# Side-chain changes in a minibinder for retinol-binding protein 1

The target was retinol-binding protein 1 from mouse.

Target sequence: MPVDFNGYWKMLSNENFEEYLRALDVNVALRKIANLLKPDKEIVQDGDHMIIRTLSTFRNYIMDFQVGKEFEEDLTGIDDRKCMTTVSWDGDKLQCVQKGEKEGRGWTQWIEGDELHLEMRAEGVICKQVFKKVH

Starting minibinder: MTRAEMRRYHLTIAERLLREGPPGDAAGWRRVIAIIRDPRKSEEDIVEAYARALPEAPDPEAALDRMARIIEELEQ

A model of the two together, with the target as the first chain:
Amino acid sequence: MPVDFNGYWKMLSNENFEEYLRALDVNVALRKIANLLKPDKEIVQDGDHMIIRTLSTFRNYIMDFQVGKEFEEDLTGIDDRKCMTTVSWDGDKLQCVQKGEKEGRGWTQWIEGDELHLEMRAEGVICKQVFKKVH
Amino acid sequence: MTRAEMRRYHLTIAERLLREGPPGDAAGWRRVIAIIRDPRKSEEDIVEAYARALPEAPDPEAALDRMARIIEELEQ
């Protein structure tokens, strides 16, 4: 079976997120709020078409893309930047490169059992999040 | 930070936002203050209260900037 990200996922852990946001020049008030929120992930995957919704009381962030096809990503509500973003398969992991002002910006997402693992990177700073599938 | 210190920290921020900010923000900050003062509420509950109040502000970006300035002053 190919890797299947479909589902609704609730956050279990969020490591180093405040420093990741600092690397993105996010102001201190937003960093402190965001660091303590526990957003859900809702993923709809249909072949290489993916919709990833990051859902919280404060803000929602939606990615809607084709794997392998570069697109302009609008990060309004995060750090208010735009990136030229490509998401690709690397074996059983999803790899994202977010080309723009910030060096090394991107993320890697994969599954271990019923856990969704996400590693986000920017300017040498690494944030690690883990989510649990709920349905 | 102790639980009491955490609550005083958040109360200082919220009361300054209420006192120094525009009247349009006041209802949101009063709700945050009520949650801070409830001893059954956790820091997670307090942050959720801020998260609910901020989008209700007439100018959420200005409210965030004011909060950031207050936090920076307290942490100096």
């Amino acid at each position: 079976m190919p890797v299947d990200f479909n589902g609704y996922w609730k956050m279990l852990s969020n490591e180093n997120f405040e420093e990741y946001l600092r690397a993105l020049d996010v102001n201190v008030a937003l960093r402190k709020i965001a660091n303590l929120l526990k957003p859900d992930k809702e993923i709809v995957q249909d072949g290489d078409h993916m919709i990833i919704r990051t859902l919280s009381t404060f803000r929602n962030y939606i990615m809607d893309f084709q794997v392998g096809k570069e697109f302009e990503e609008d990060l309004t509500g995060i750090d208010d930047r735009k990136c030229m973003t490509t998401v690709s398969w690397d074996g059983d992991k999803l790899q994202c490169v977010q080309k723009g002002e910030k060096e090394g910006r991107g993320w890697t997402q994969w599954i271990e059992g019923d856990e969704l693992h996400l590693e986000m990177r920017a300017e040498g700073v690494i944030c690690k999040q883990v989510f649990k599938k709920v349905h | 930070m102790t639980r009491a210190e955490m609550r005083r920290y958040h109360l200082t921020i919220a009361e300054r936002l209420l006192r120094e900010g525009p009247p349009g923000d006041a209802a949101g900050w009063r709700r945050v203050i009520a949650i801070i003062r409830d001893p059954r509420k956790s820091e997670e509950d307090i942050v959720e209260a801020y998260a609910r109040a901020l989008p209700e502000a007439p100018d959420p970006e200005a409210a965030l900037d004011r909060m950031a300035r207050i936090i920076e002053e307290l942490e100096q």

All structures and binding effects described here were predicted by computation, and none was measured.

## 1. A68P

Ala68, in helix 4 of the binder, rested against the target's Asn27 and was replaced by proline. The mutation was predicted to be severely damaging, and the starting design remained the running best. No reliable pose emerged for the variant. Proline lacks the backbone hydrogen that a helix uses for bonding, so it may have distorted helix 4.

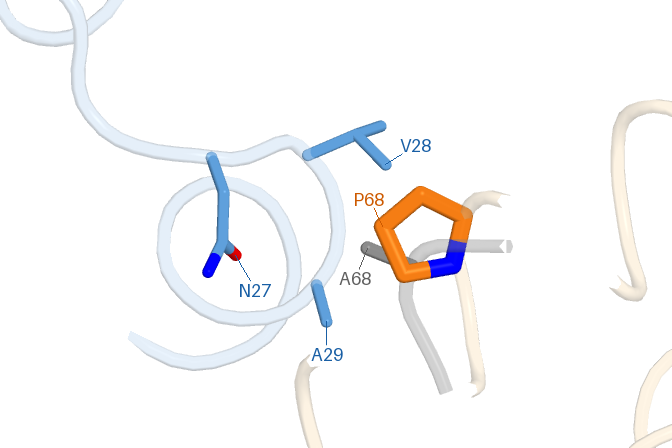
A68P laid onto the earlier pose near target Asn27, Val28 and Ala29, with the old side chain gray, the new one orange and target residues blue. Only one of the repeated predictions is pictured each time, with dashes for its possible hydrogen bonds; some don't hold up in repeat predictions, and the text doesn't count them.

## 2. A51V and L54M

Ala51 and Leu54, in binder helix 3, both touched the target's Phe58. With valine and methionine in their places, the variant was expected to be a much weaker binder and was dropped. Its placement on the target was uncertain. Valine branches close to the backbone and may have fitted the helix poorly, but its effect could not be separated from that of methionine.

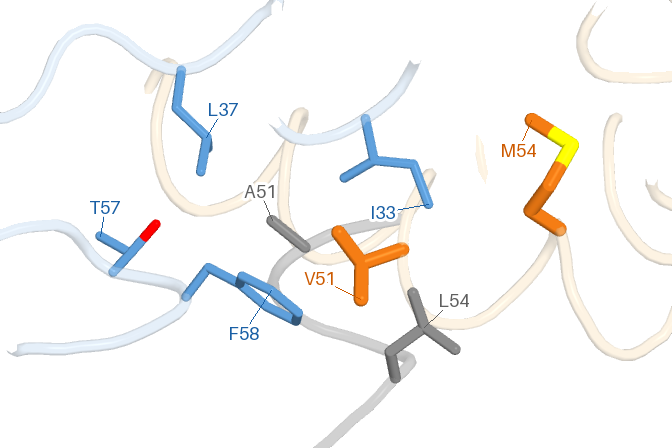
A51V and L54M beside target Ile33, Leu37, Thr57 and Phe58.

## 3. E43Q and E61S

This variant neutralized two binder glutamates: Glu43 in helix 3, which lay against target Leu36, and Glu61 in helix 4, which formed a salt bridge with target Arg59. Together the mutations were predicted to be highly damaging and were not kept. The new contacts could not be established. Serine could not preserve the ion pair, a plausible cost, although either mutation might have been responsible.

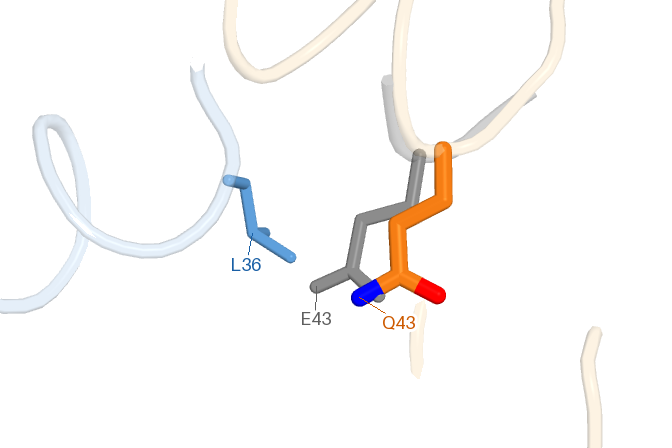
E43Q next to target Leu36.

## 4. P55E

Glutamate replaced the binder's Pro55, which met target Phe58 from the end of helix 3. A far weaker binder was expected, so the running best stood. Without a dependable pose the cause remained open, though a negative charge may have been unwelcome beside the aromatic ring.

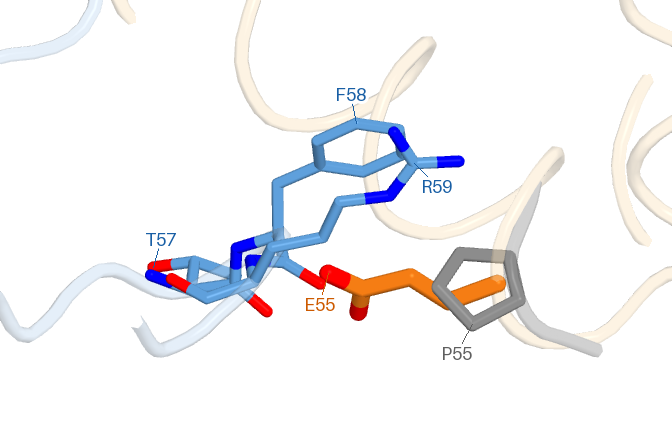
P55E with target Thr57, Phe58 and Arg59.

## 5. A68P and E72D

Proline at binder position 68, where alanine had touched target Asn27, was combined with a shortening of Glu72, which only grazed target Val28. The pair was predicted to be very damaging and was discarded. No trustworthy complex was obtained. Since A68P had produced a large loss alone, the result said little about aspartate.

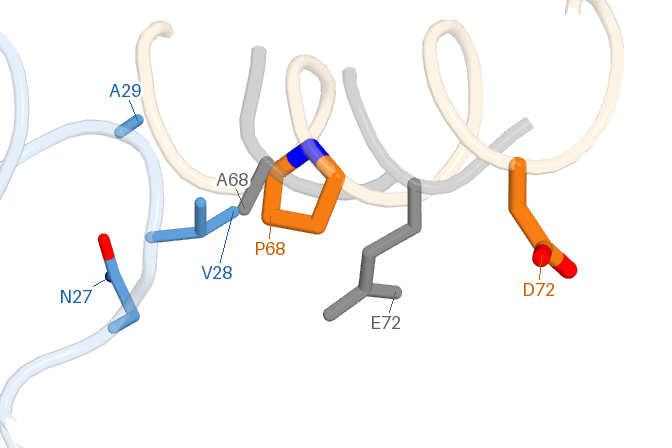
A68P and E72D near target Asn27, Val28 and Ala29.

## 6. V47A and A51G

Two side chains in binder helix 3 were trimmed: Val47, which contacted target Ile33 and Leu36, and Ala51, which contacted target Phe58. This variant was expected to be a much weaker binder than the running best and went no further. It could not be placed with confidence. Trimming both sites probably left too little nonpolar surface facing the target, and glycine may also have loosened the helix.

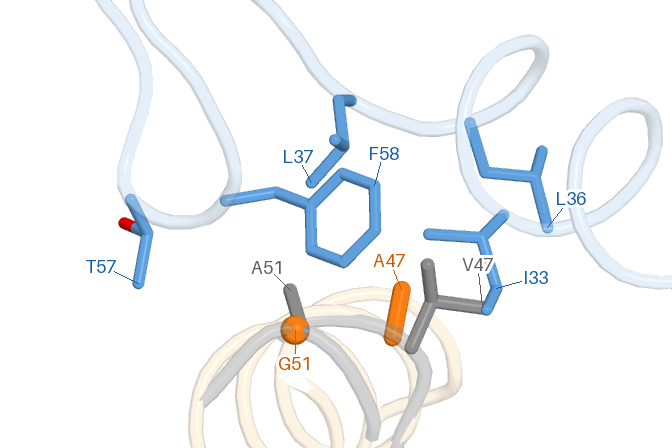
V47A and A51G facing target Ile33, Leu36, Leu37, Thr57 and Phe58.

## 7. A68D and E72N

In binder helix 4, aspartate replaced Ala68 beside target Asn27, and asparagine replaced Glu72 at the fringe of target Val28. The combination was predicted to be strongly damaging, leaving the starting design in place. Its binding geometry was unresolved. Aspartate, like proline, suits a helix less well than alanine, which could account for the losses involving position 68, although A68D was not tested alone.

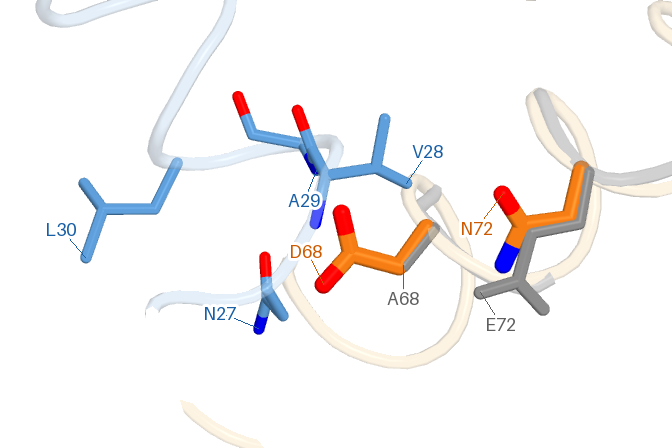
A68D and E72N alongside target Asn27, Val28, Ala29 and Leu30.

## 8. V47M and P55R

The binder's Val47, against target Ile33 and Leu36, became methionine, while Pro55, against target Phe58, became arginine. These mutations were predicted to be advantageous, and the variant became the running best.

Met47 kept both of valine's partners. Arg55 still touched Phe58 and added a hydrogen bond to the backbone of target Thr57. Elsewhere, binder Glu48 and Ala51 gained contact with target Leu37, and binder Met67 with target Ile33. Arginine can donate a hydrogen bond to a backbone carbonyl whereas glutamate cannot, which may explain the contrast with P55E. Neither mutation could be credited alone, however.

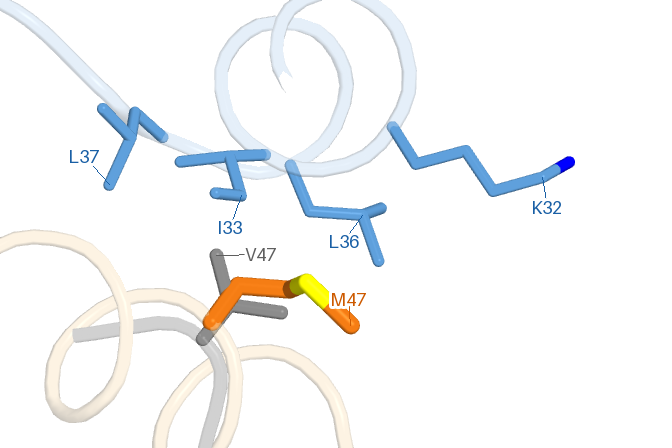
V47M among target Lys32, Ile33, Leu36 and Leu37.

## 9. L54A

In the new running best, Leu54, which leaned on target Phe58, was cut back to alanine. The result was expected to be a far weaker binder, so leucine stayed. No credible pose was found. Alanine favors helices, making lost hydrophobic packing, against Phe58 or within the binder, the likelier cause.

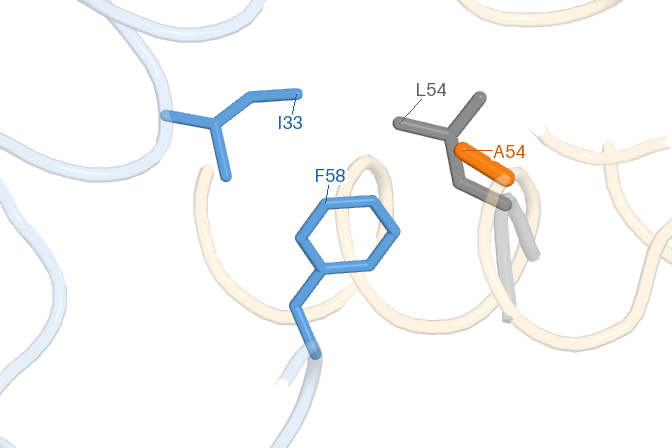
L54A opposite target Ile33 and Phe58.

## 10. E61K and E75K

Glu61 and Glu75 of binder helix 4 formed salt bridges with target Arg59 and Lys32, respectively. Reversing both charges was predicted to be severely damaging, and the variant was set aside. Although its contacts were uncertain, two attractive pairings had probably become repulsive.

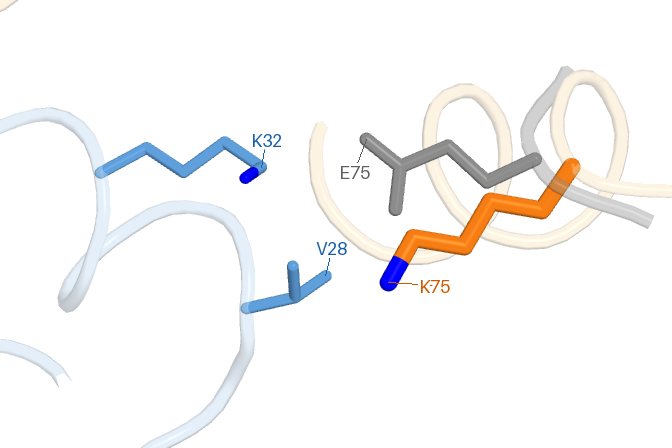
E75K near target Val28 and Lys32.

## 11. E48N

Asparagine replaced Glu48 of binder helix 3, which touched target Leu37 and hydrogen-bonded to target Thr57. A much weaker binder was expected, and glutamate was retained. The variant had no well-defined pose. The shorter side chain may have failed to reach these partners, though the lost charge or a less stable helix could also have mattered.

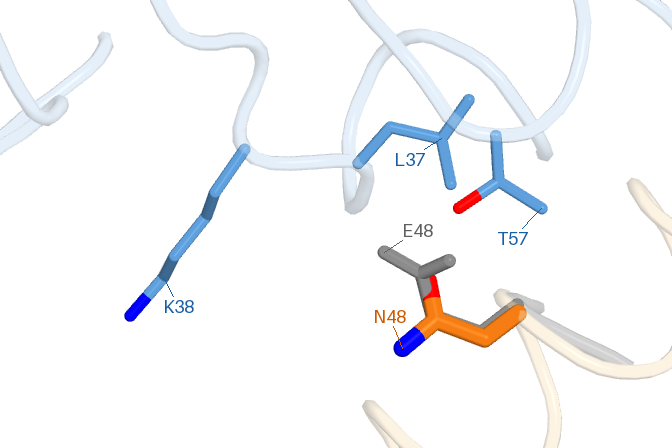
E48N with target Leu37, Lys38 and Thr57.

## 12. E61L and E75Q

The binder glutamates paired with target Arg59 and Lys32 were changed to uncharged residues. This too was predicted to be highly damaging, and the running best was unchanged. The complex could not be modelled reliably. Removing the charges was apparently harmful even without reversing them, which suggested that at least one salt bridge mattered.

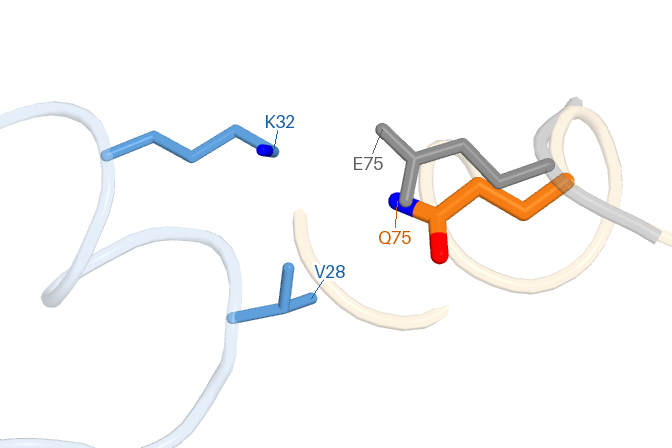
E75Q beside target Val28 and Lys32.

## 13. H10F and A51F

Phenylalanine was introduced at two binder sites: His10 in helix 1, which had no consistent target contact, and Ala51, which by then touched target Leu37, Thr57 and Phe58. The variant was expected to be a stronger binder and took over as the running best.

Phe10 lay against target Lys32 and Leu36, while Phe51 reached target Leu30, Ile33 and Phe58. More of helix 1 joined in, with Met6 meeting target Leu36 and Tyr9 meeting target Lys32, and binder Glu43 formed a salt bridge with target Lys38. In exchange, the binder lost the contacts of Glu48 with Leu37 and Leu54 with Phe58, along with the Arg55 hydrogen bond. Broader hydrophobic coverage probably outweighed these losses, though the share of each ring was unknown.

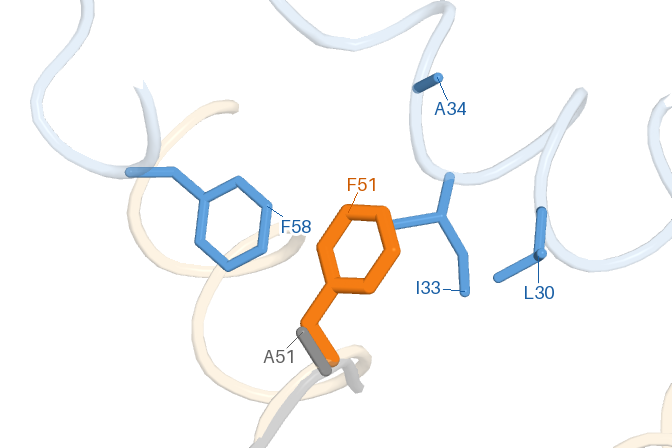
A51F with the old binder laid onto the new pose, among target Leu30, Ile33, Ala34 and Phe58.

## 14. F51L and E72N

The binder's Phe51, in contact with target Leu30, Ile33 and Phe58, became leucine, and Glu72, which brushed target Val28, became asparagine. The mutations were predicted to be tolerated, with about the same binding, and were not carried forward.

Leu51 held on to Ile33 and Phe58 but lost Leu30, while Asn72 remained marginal. A sizeable aliphatic group thus seemed able to stand in for the ring. The tolerance of E72N also pointed toward A68D as the problem in variant 7, albeit in a different background.

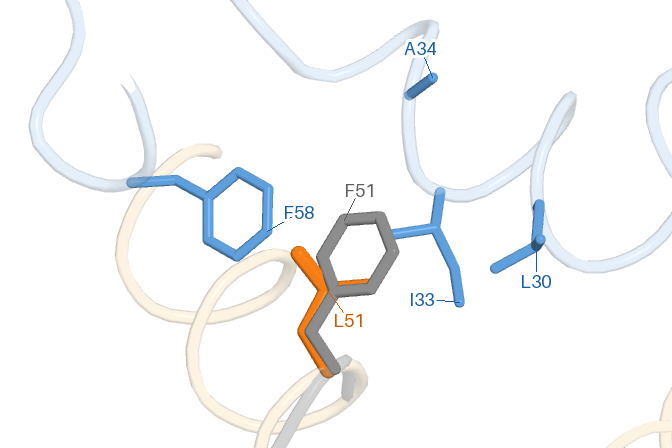
F51L facing target Leu30, Ile33, Ala34 and Phe58.

## 15. E75D

Binder Glu75, the salt-bridge partner of target Lys32, was shortened to aspartate. The variant was expected to be about as strong a binder as the running best, which kept its place. Asp75 preserved the bridge, presumably because the flexible lysine could accommodate a shorter partner of the same charge.

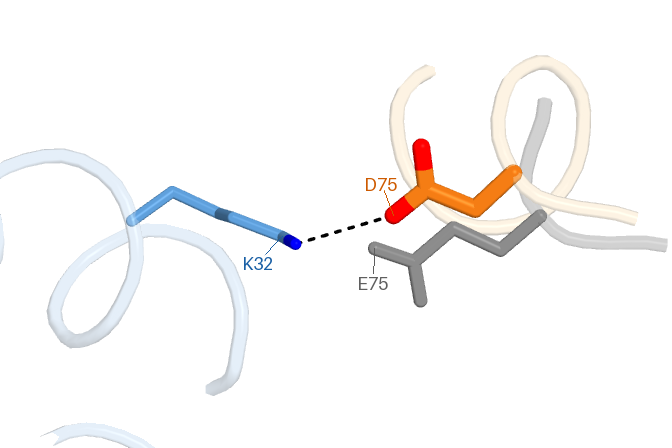
E75D with target Lys32.

## 16. M47A

Alanine replaced the binder's Met47, which at this stage touched target Ile33, Leu36, Leu37 and Phe58. The mutation was predicted to be advantageous and was adopted.

Ala47 retained only Leu36 and Leu37, so the contacts alone did not explain the gain. One helical turn away, Phe51 already covered Ile33 and Phe58, and a smaller neighbor may have let it settle more comfortably. This reading also fitted variant 6, where alanine at position 47 had only glycine at position 51 to accompany it.

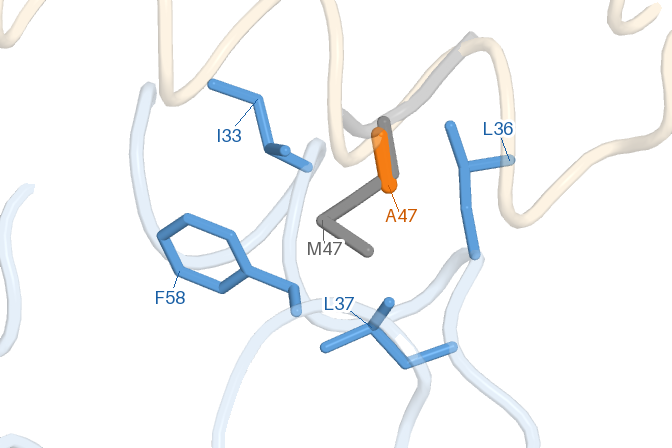
M47A near target Ile33, Leu36, Leu37 and Phe58.

## The final design and what the target favored

Variant 16 was the overall best and was expected to be a far stronger binder than the starting design. It carried H10F, V47A, A51F and P55R, and its interface was predicted with confidence.

Final sequence: MTRAEMRRYFLTIAERLLREGPPGDAAGWRRVIAIIRDPRKSEEDIAEAYFRALREAPDPEAALDRMARIIEELEQ

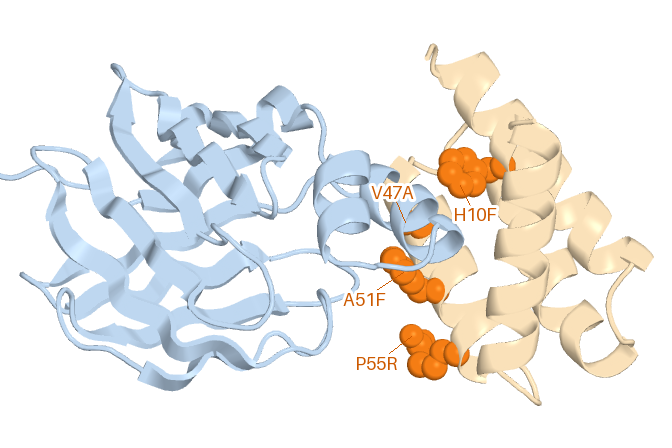
The whole final complex, with the target pale blue, the binder pale orange and side chains that differ from the start as orange spheres.

The predictions favored broad nonpolar coverage of the target's helix from Val28 to Leu36, together with its loop residues Leu37 and Phe58. The binder supplied this mainly through Met6, Tyr9 and Phe10 in helix 1; Ile46, Ala47, Tyr50 and Phe51 in helix 3; and Leu64, Met67 and Ile71 in helix 4. Position 51 was best served by a large hydrophobic residue, phenylalanine or leucine, and alongside Phe51, position 47 did better with alanine than with methionine. At position 75, either acidic residue paired with target Lys32.

The predictions disfavored proline, and probably aspartate, at binder position 68, glutamate at 55, shrinking 47 and 51 together, and removing the negative charge at 61 along with that at 43 or 75. They also favored keeping Glu48 and Leu54, although both were tested before their contacts shifted. Overall, bulk appeared useful where it reached more of the target's hydrophobic surface, and less so where a neighbor already covered it.